User: What surface does this minibinder cover on the Mut7-C RNAse domain-containing protein from a Deltaproteobacteria bacterium?

Target: MKFVCDVMLGKLAKYLRLLGLDAVYLKNSAQLKDISGSKESWVFVTRRTNATGAPASIVVRSELARRQVTELKPILRPLIDPSQVLNRCIECNVPLEDVERGEVEHRVPEFVFHHYKRFRKCASCNRIYWEGSHARHMTGLLKELLD

Starting binder: NMSKEKRKKKVKKELKKAKILLKEAKKVLKEIKKNKKDKEKLEDLRQEFGALNVLTAHFLEKARKYAGDDKKLLKKIEKVQKKLQKVSDKYLQ

In silico complex, binder last:
Amino acid sequence: MKFVCDVMLGKLAKYLRLLGLDAVYLKNSAQLKDISGSKESWVFVTRRTNATGAPASIVVRSELARRQVTELKPILRPLIDPSQVLNRCIECNVPLEDVERGEVEHRVPEFVFHHYKRFRKCASCNRIYWEGSHARHMTGLLKELLD
Amino acid sequence: NMSKEKRKKKVKKELKKAKILLKEAKKVLKEIKKNKKDKEKLEDLRQEFGALNVLTAHFLEKARKYAGDDKKLLKKIEKVQKKLQKVSDKYLQ
């Protein structure tokens, strides 16, 4: 199951990925045709009222991504799996992999390496993830918006 | 029986999601009936209902896959499927 976020909804897509949801960001509207043949269920999220070709579409009205999350609450709230929060690369939209601390020693700031024990990486872009204060704050805010 | 208990837990998880989404779909259907004169709001509500319907069906299908041939689990899934069908029928009226 995928969310397909239309042009101009890149920040929303990243928030959905922080929540562990598969969120595809379209760089242009023509890319929607590339997804329409998928056997997997998907929901199109857009700010435009004339979008067609999706099995289900939702128009979000706010320009602010945090408010867009709130607009999607009835859809998103049942889908949140606490074990999947912070388990997806916000840039590449792929699941993260656990990585040994020895692999990340010189790839993160020294204080981060010594303070945190669990690290994960994106196999696509090699970005390193850990549950720092900013990550906990952002996911906490998103969870509150969906309460 | 180990596989049976794991199967039951997975079916229950997916059914819970489907039931919550179906409850939201029923709320949206009520709002659709109240807002027949507001064209823009009605269109937004119909889109939300369509998304909730697709998602409910998705989790029912996942539950069926986990249930396999277990007749008790399939009967529970069918009860929710029938409720979804009733909601969809009311929407078309």

Model: It covers a largely nonpolar patch: the target's strand residues V43, I58 and V59, helical P74, I75, P78 and L79, and nearby M1, with charged R61 and D81 in loops. The binder meets it with helices 1 and 2. All structures and binding outcomes here are computed, not measured.

User: What does the binder substitution Q47->M, in helix 2, do?

Model: It underperforms in silico. Q47 hydrogen-bonds to the backbone of target V59, and the variant has no reliable pose. Methionine lacks the amide, which may be why.

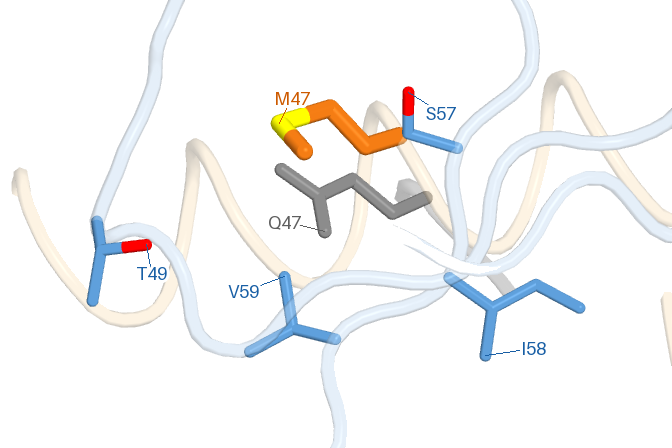
Q47->M near target S57, I58 and V59, with the old side chain gray, the new orange and the target's residues blue. Each close-up shows one of several predicted models, with close polar atoms joined by dashes; the discussion ignores those that don't recur across predictions.

User: And E24->D in helix 1?

Model: This also underperforms in silico. E24 rests against target P74, which the shorter aspartate may struggle to reach, though the variant's placement is uncertain.

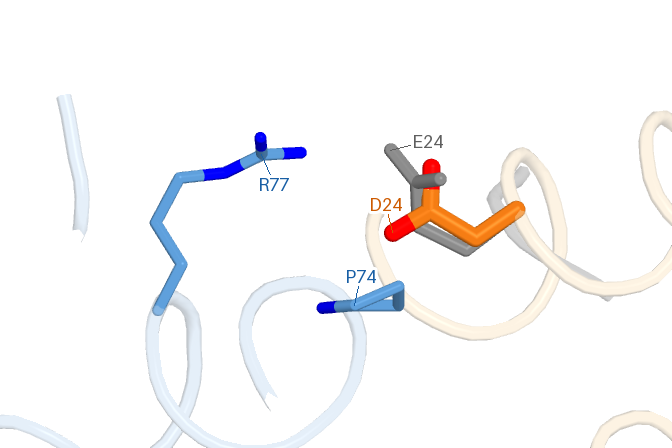
E24->D near target P74 and R77.

User: What about E48->K with L52->A, both in helix 2?

Model: The pair underperforms the baseline, still the starting design, in silico. E48 only grazes target P74 and I75, while L52 sits against I75. No dependable pose emerges, and this step cannot separate the substitutions.

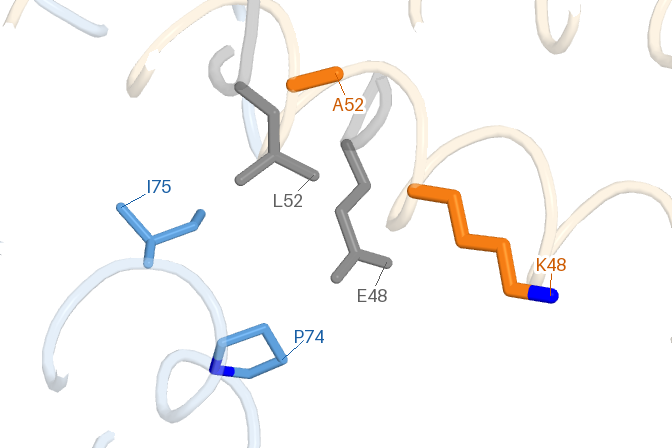
E48->K and L52->A near target P74 and I75.

User: How do D44->F and L52->V fare in that helix?

Model: They draw level in silico, so the baseline stays. Position 44 trades a salt bridge with target R61 for contact with V59. V52 hardly reaches target I75, while binder A51 picks up target A56. Gains and losses may cancel.

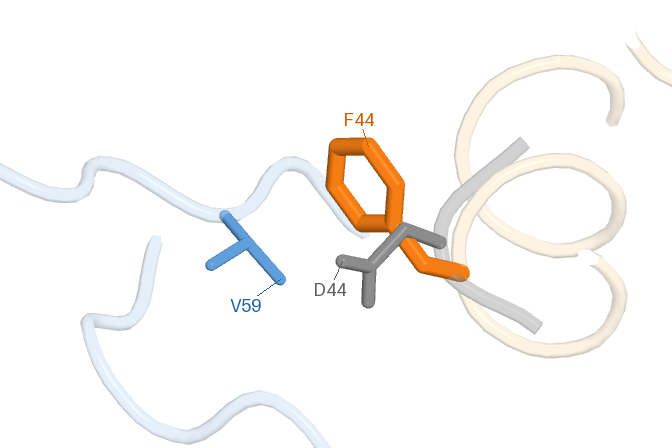
D44->F near target V59, with the old binder laid onto the new pose.

User: And L52->A alone?

Model: It underperforms in silico. Leucine's contact with target I75 gives way to an unresolved pose. Alanine is probably too small, which could also explain the earlier pairing with E48->K.

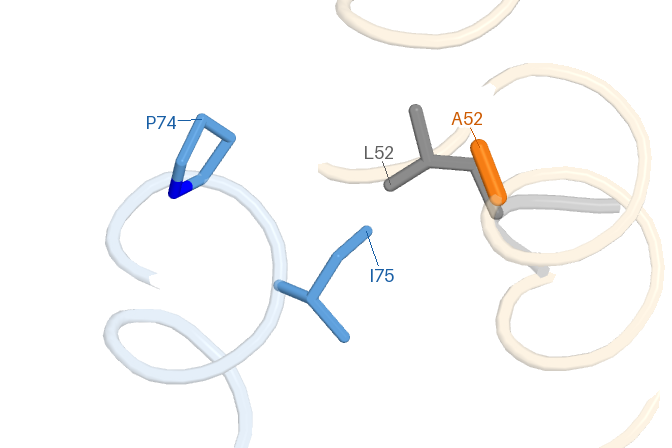
L52->A near target P74 and I75.

User: What happens with L55->Q, further along helix 2?

Model: In silico it underperforms by a wide margin. L55 nestles among target M1, V43 and I75, and the variant cannot be placed reliably. A polar amide likely suits this greasy site poorly.

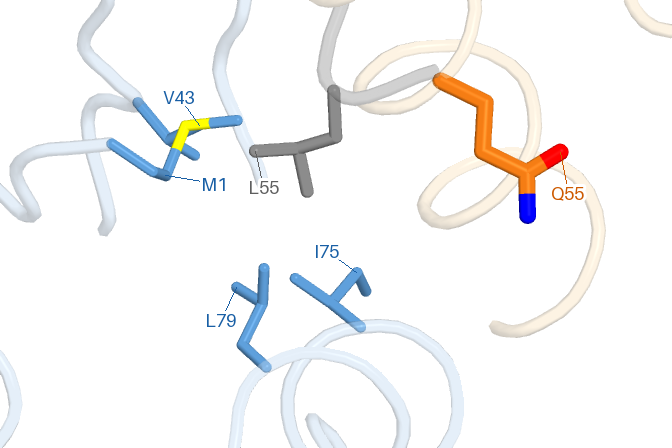
L55->Q near target M1, V43, I75 and L79.

User: Next, L21->M in helix 1 with V54->K in helix 2?

Model: The result is roughly a tie in silico, and neither is kept. M21 retains target P78 and adds I75. Position 54 exchanges contact with target A56 for a hydrogen bond to W42's backbone.

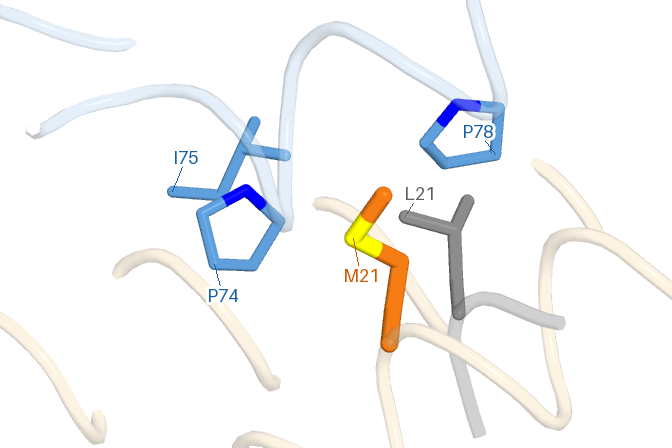
L21->M near target P74, I75 and P78.

User: What does Q47->Y do?

Model: Tyrosine underperforms in silico, with no trustworthy pose. As with methionine, the amide that bonds to target V59's backbone is gone, suggesting that bulk cannot replace it.

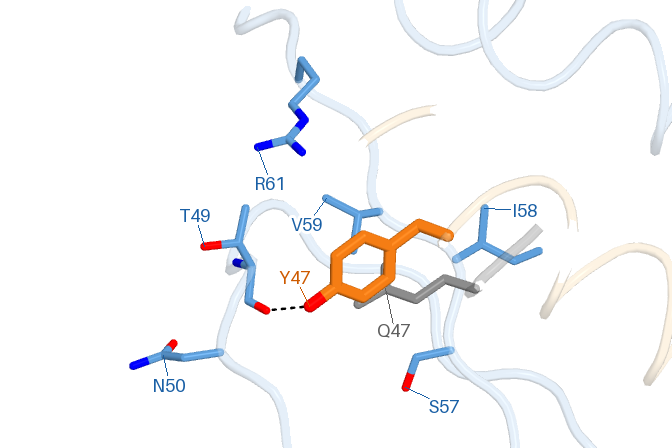
Q47->Y near target T49, S57, I58 and V59.

User: And K13->M in helix 1?

Model: It outperforms in silico and becomes the baseline. The salt bridge to target D81 disappears, and M13 finds no lasting partner. Elsewhere, binder D44 now touches target T49 and hydrogen-bonds to N50's backbone, binder Q47 bonds to target A51's backbone, and binder V54 leaves target A56. The benefit may come from this resettling.

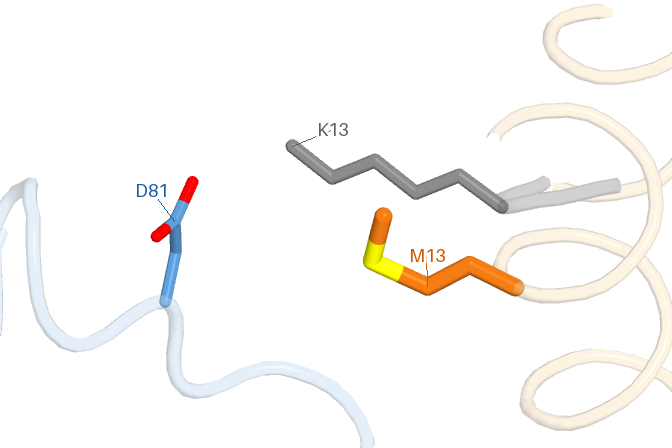
K13->M near target D81.

User: How about L21->I with A51->N in helix 2?

Model: Together they underperform in silico. I21 keeps target P78. Binder A51 fits against target V43, A56 and I58, whereas asparagine retains only I58 and bonds to V59's backbone. The pose shifts: binder E43 gains a salt bridge to target R61, but the contacts just gained by D44 and Q47 vanish. Asparagine may crowd a tight spot.

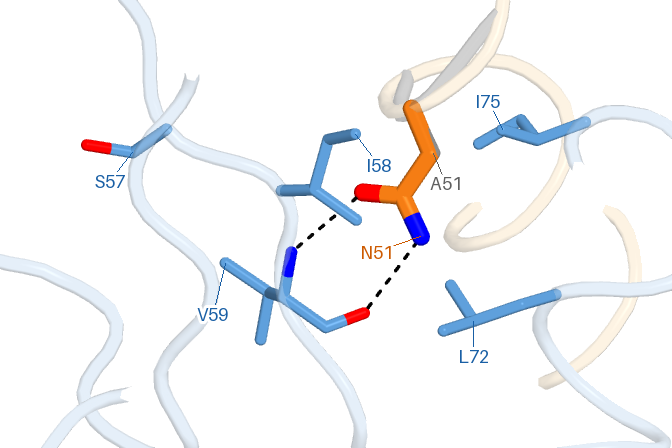
A51->N near target I58, V59 and I75, with the old binder laid onto the new pose.

User: What of E40->G and L52->R, both in helix 2?

Model: They underperform badly in silico, leaving no credible pose. In the baseline, E40 hydrogen-bonds to target T49 and L52 covers I75. Glycine can loosen a helix, and arginine brings charge to a nonpolar site; either could be responsible.

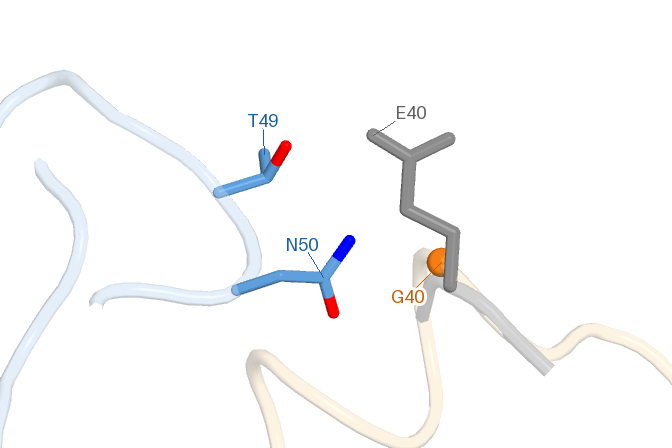
E40->G near target T49 and N50, with the variant laid onto the earlier design's pose.

User: And E24->Y with D44->E?

Model: This step outperforms in silico, and both carry forward. Y24 spans target P74 and I75, where glutamate meets just P74. Position 44 leaves target T49 and N50 to lie against V59 and form a salt bridge with R61, while binder Q47 loses target P55. Greater reach at either position may help.

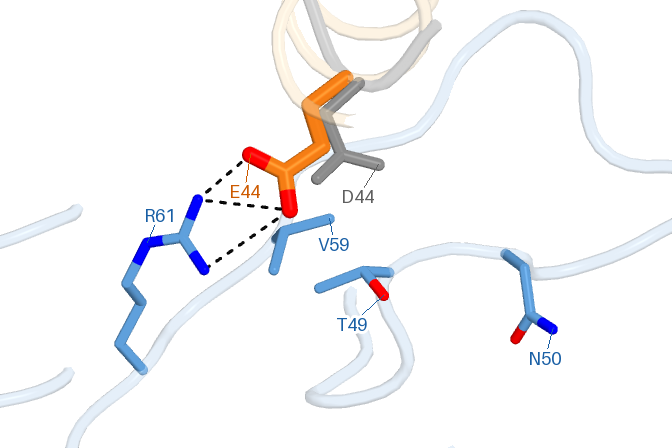
D44->E near target T49, N50, V59 and R61.

User: What follows from E44->R with R46->E in helix 2?

Model: The variant underperforms in silico. R44 touches target T49 and V59 but puts positive charge beside R61, replacing the salt bridge. Position 46 loses a faint contact with target P55. Repulsion is the likelier cause, though it is not isolated.

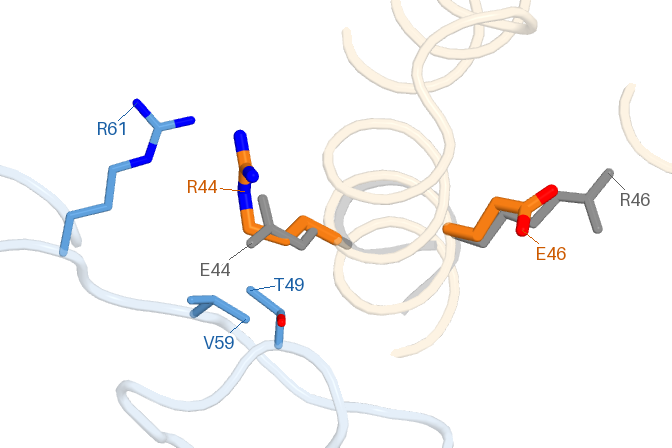
E44->R and R46->E near target T49, V59 and R61.

User: And E48->K by itself?

Model: On this baseline it outperforms in silico and is kept. Either residue makes a backbone-to-backbone hydrogen bond with target S57, and binder Q47 regains target P55. The contacts reveal no direct role for lysine's side chain.

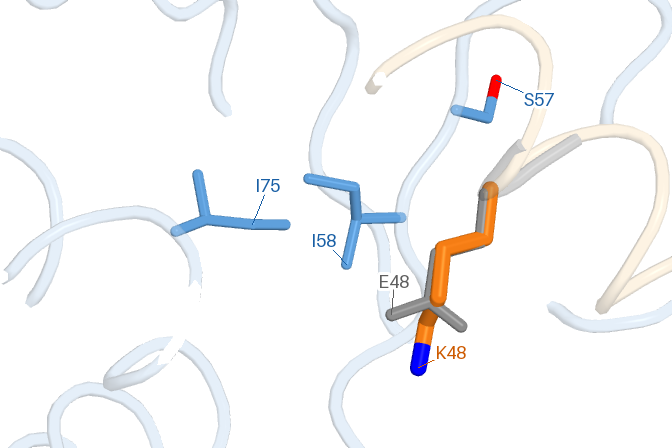
E48->K near target S57, I58 and I75.

User: What about I20->D in helix 1 with I77->V in helix 3?

Model: The pair outperforms in silico, so both join the baseline. Position 20 touches target P78 before and after, position 77 stays out of steady contact, and binder L21 loses target L79. These contacts leave the gain unexplained.

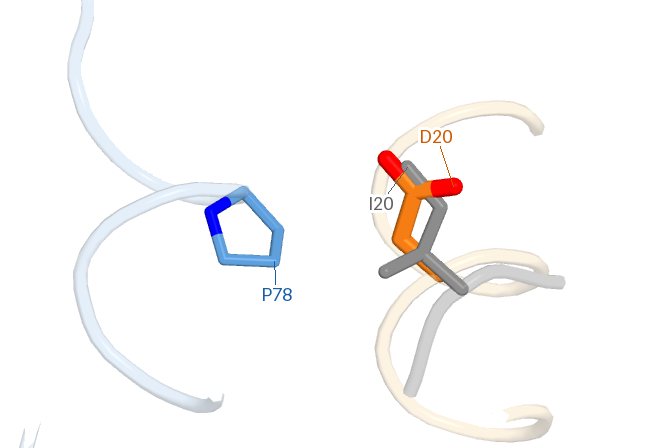
I20->D near target P78.

User: How do L55->I and F59->A in helix 2 compare?

Model: They outperform the baseline in silico and are adopted. Here L55 touches target M1 and V43; isoleucine adds F3 and L79. F59 lies against target L79, which alanine does not reach. Removing the ring may let I55 settle in, but neither substitution is tested alone.

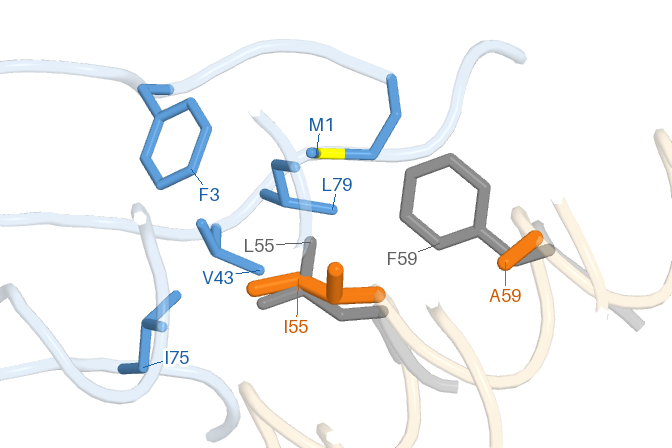
L55->I and F59->A near target M1, F3, V43 and L79.

User: And Q47->N with A51->I?

Model: In silico, they underperform heavily. Q47 bonds to the backbones of target A51 and S57 and touches P55; N47 instead lies against I58 and V59, bonding to the latter's backbone. Binder position 51 leaves target V43, A56 and I58 for I75, and the binder sits differently. A shorter amide, a bulkier neighbor or both may dislodge it.

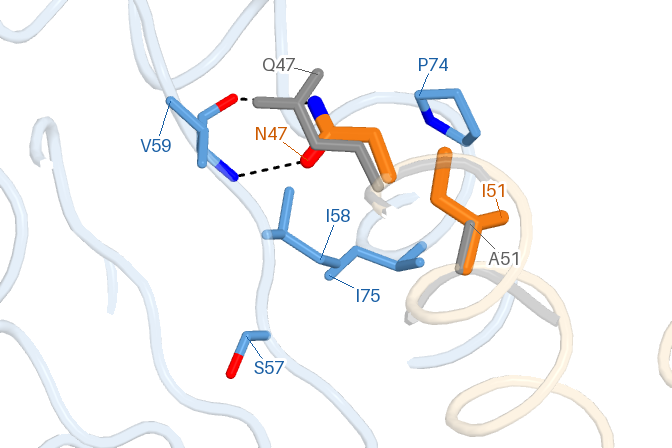
Q47->N and A51->I near target S57, I58, V59 and I75, with the old binder laid onto the new pose.

User: Which design is best overall, and what does this target want?

Model: The best carries K13->M, I20->D, E24->Y, D44->E, E48->K, L55->I, F59->A and I77->V. It far outperforms the start in silico, with a confidently predicted interface.

Final binder: NMSKEKRKKKVKMELKKAKDLLKYAKKVLKEIKKNKKDKEKLEELRQKFGALNVITAHALEKARKYAGDDKKLLKKVEKVQKKLQKVSDKYLQ

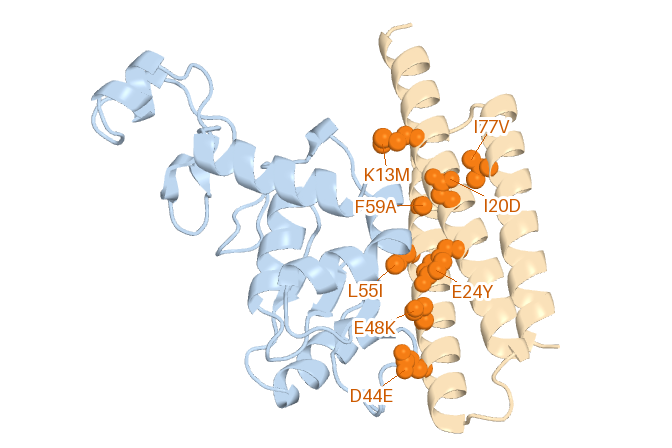
The final complex, with the target pale blue, the binder pale orange and the changed side chains as orange spheres.

The predictions favor a nonpolar core on helix 2: a small residue at binder position 51 against target V43, A56 and I58, leucine at 52 over I75, and a branched hydrophobe at 55 among M1, F3, V43 and L79. Isoleucine there is favored together with alanine at 59. On helix 1, the best design lays Y24 across target P74 and I75, with binder D20 and L21 on target P78.

At the polar edge, they favor glutamine at binder position 47 for bonding to the target's backbone, lysine at 48, and glutamates at 40 and 44 facing target T49 and R61. The salt bridge to target D81 appears dispensable.

They disfavor replacing binder Q47, aspartate at 24, alanine at 52 and polar glutamine at 55. Larger residues at 51, arginine at 44 or 52 and glycine at 40 also look unfavorable, though that evidence comes only from paired substitutions.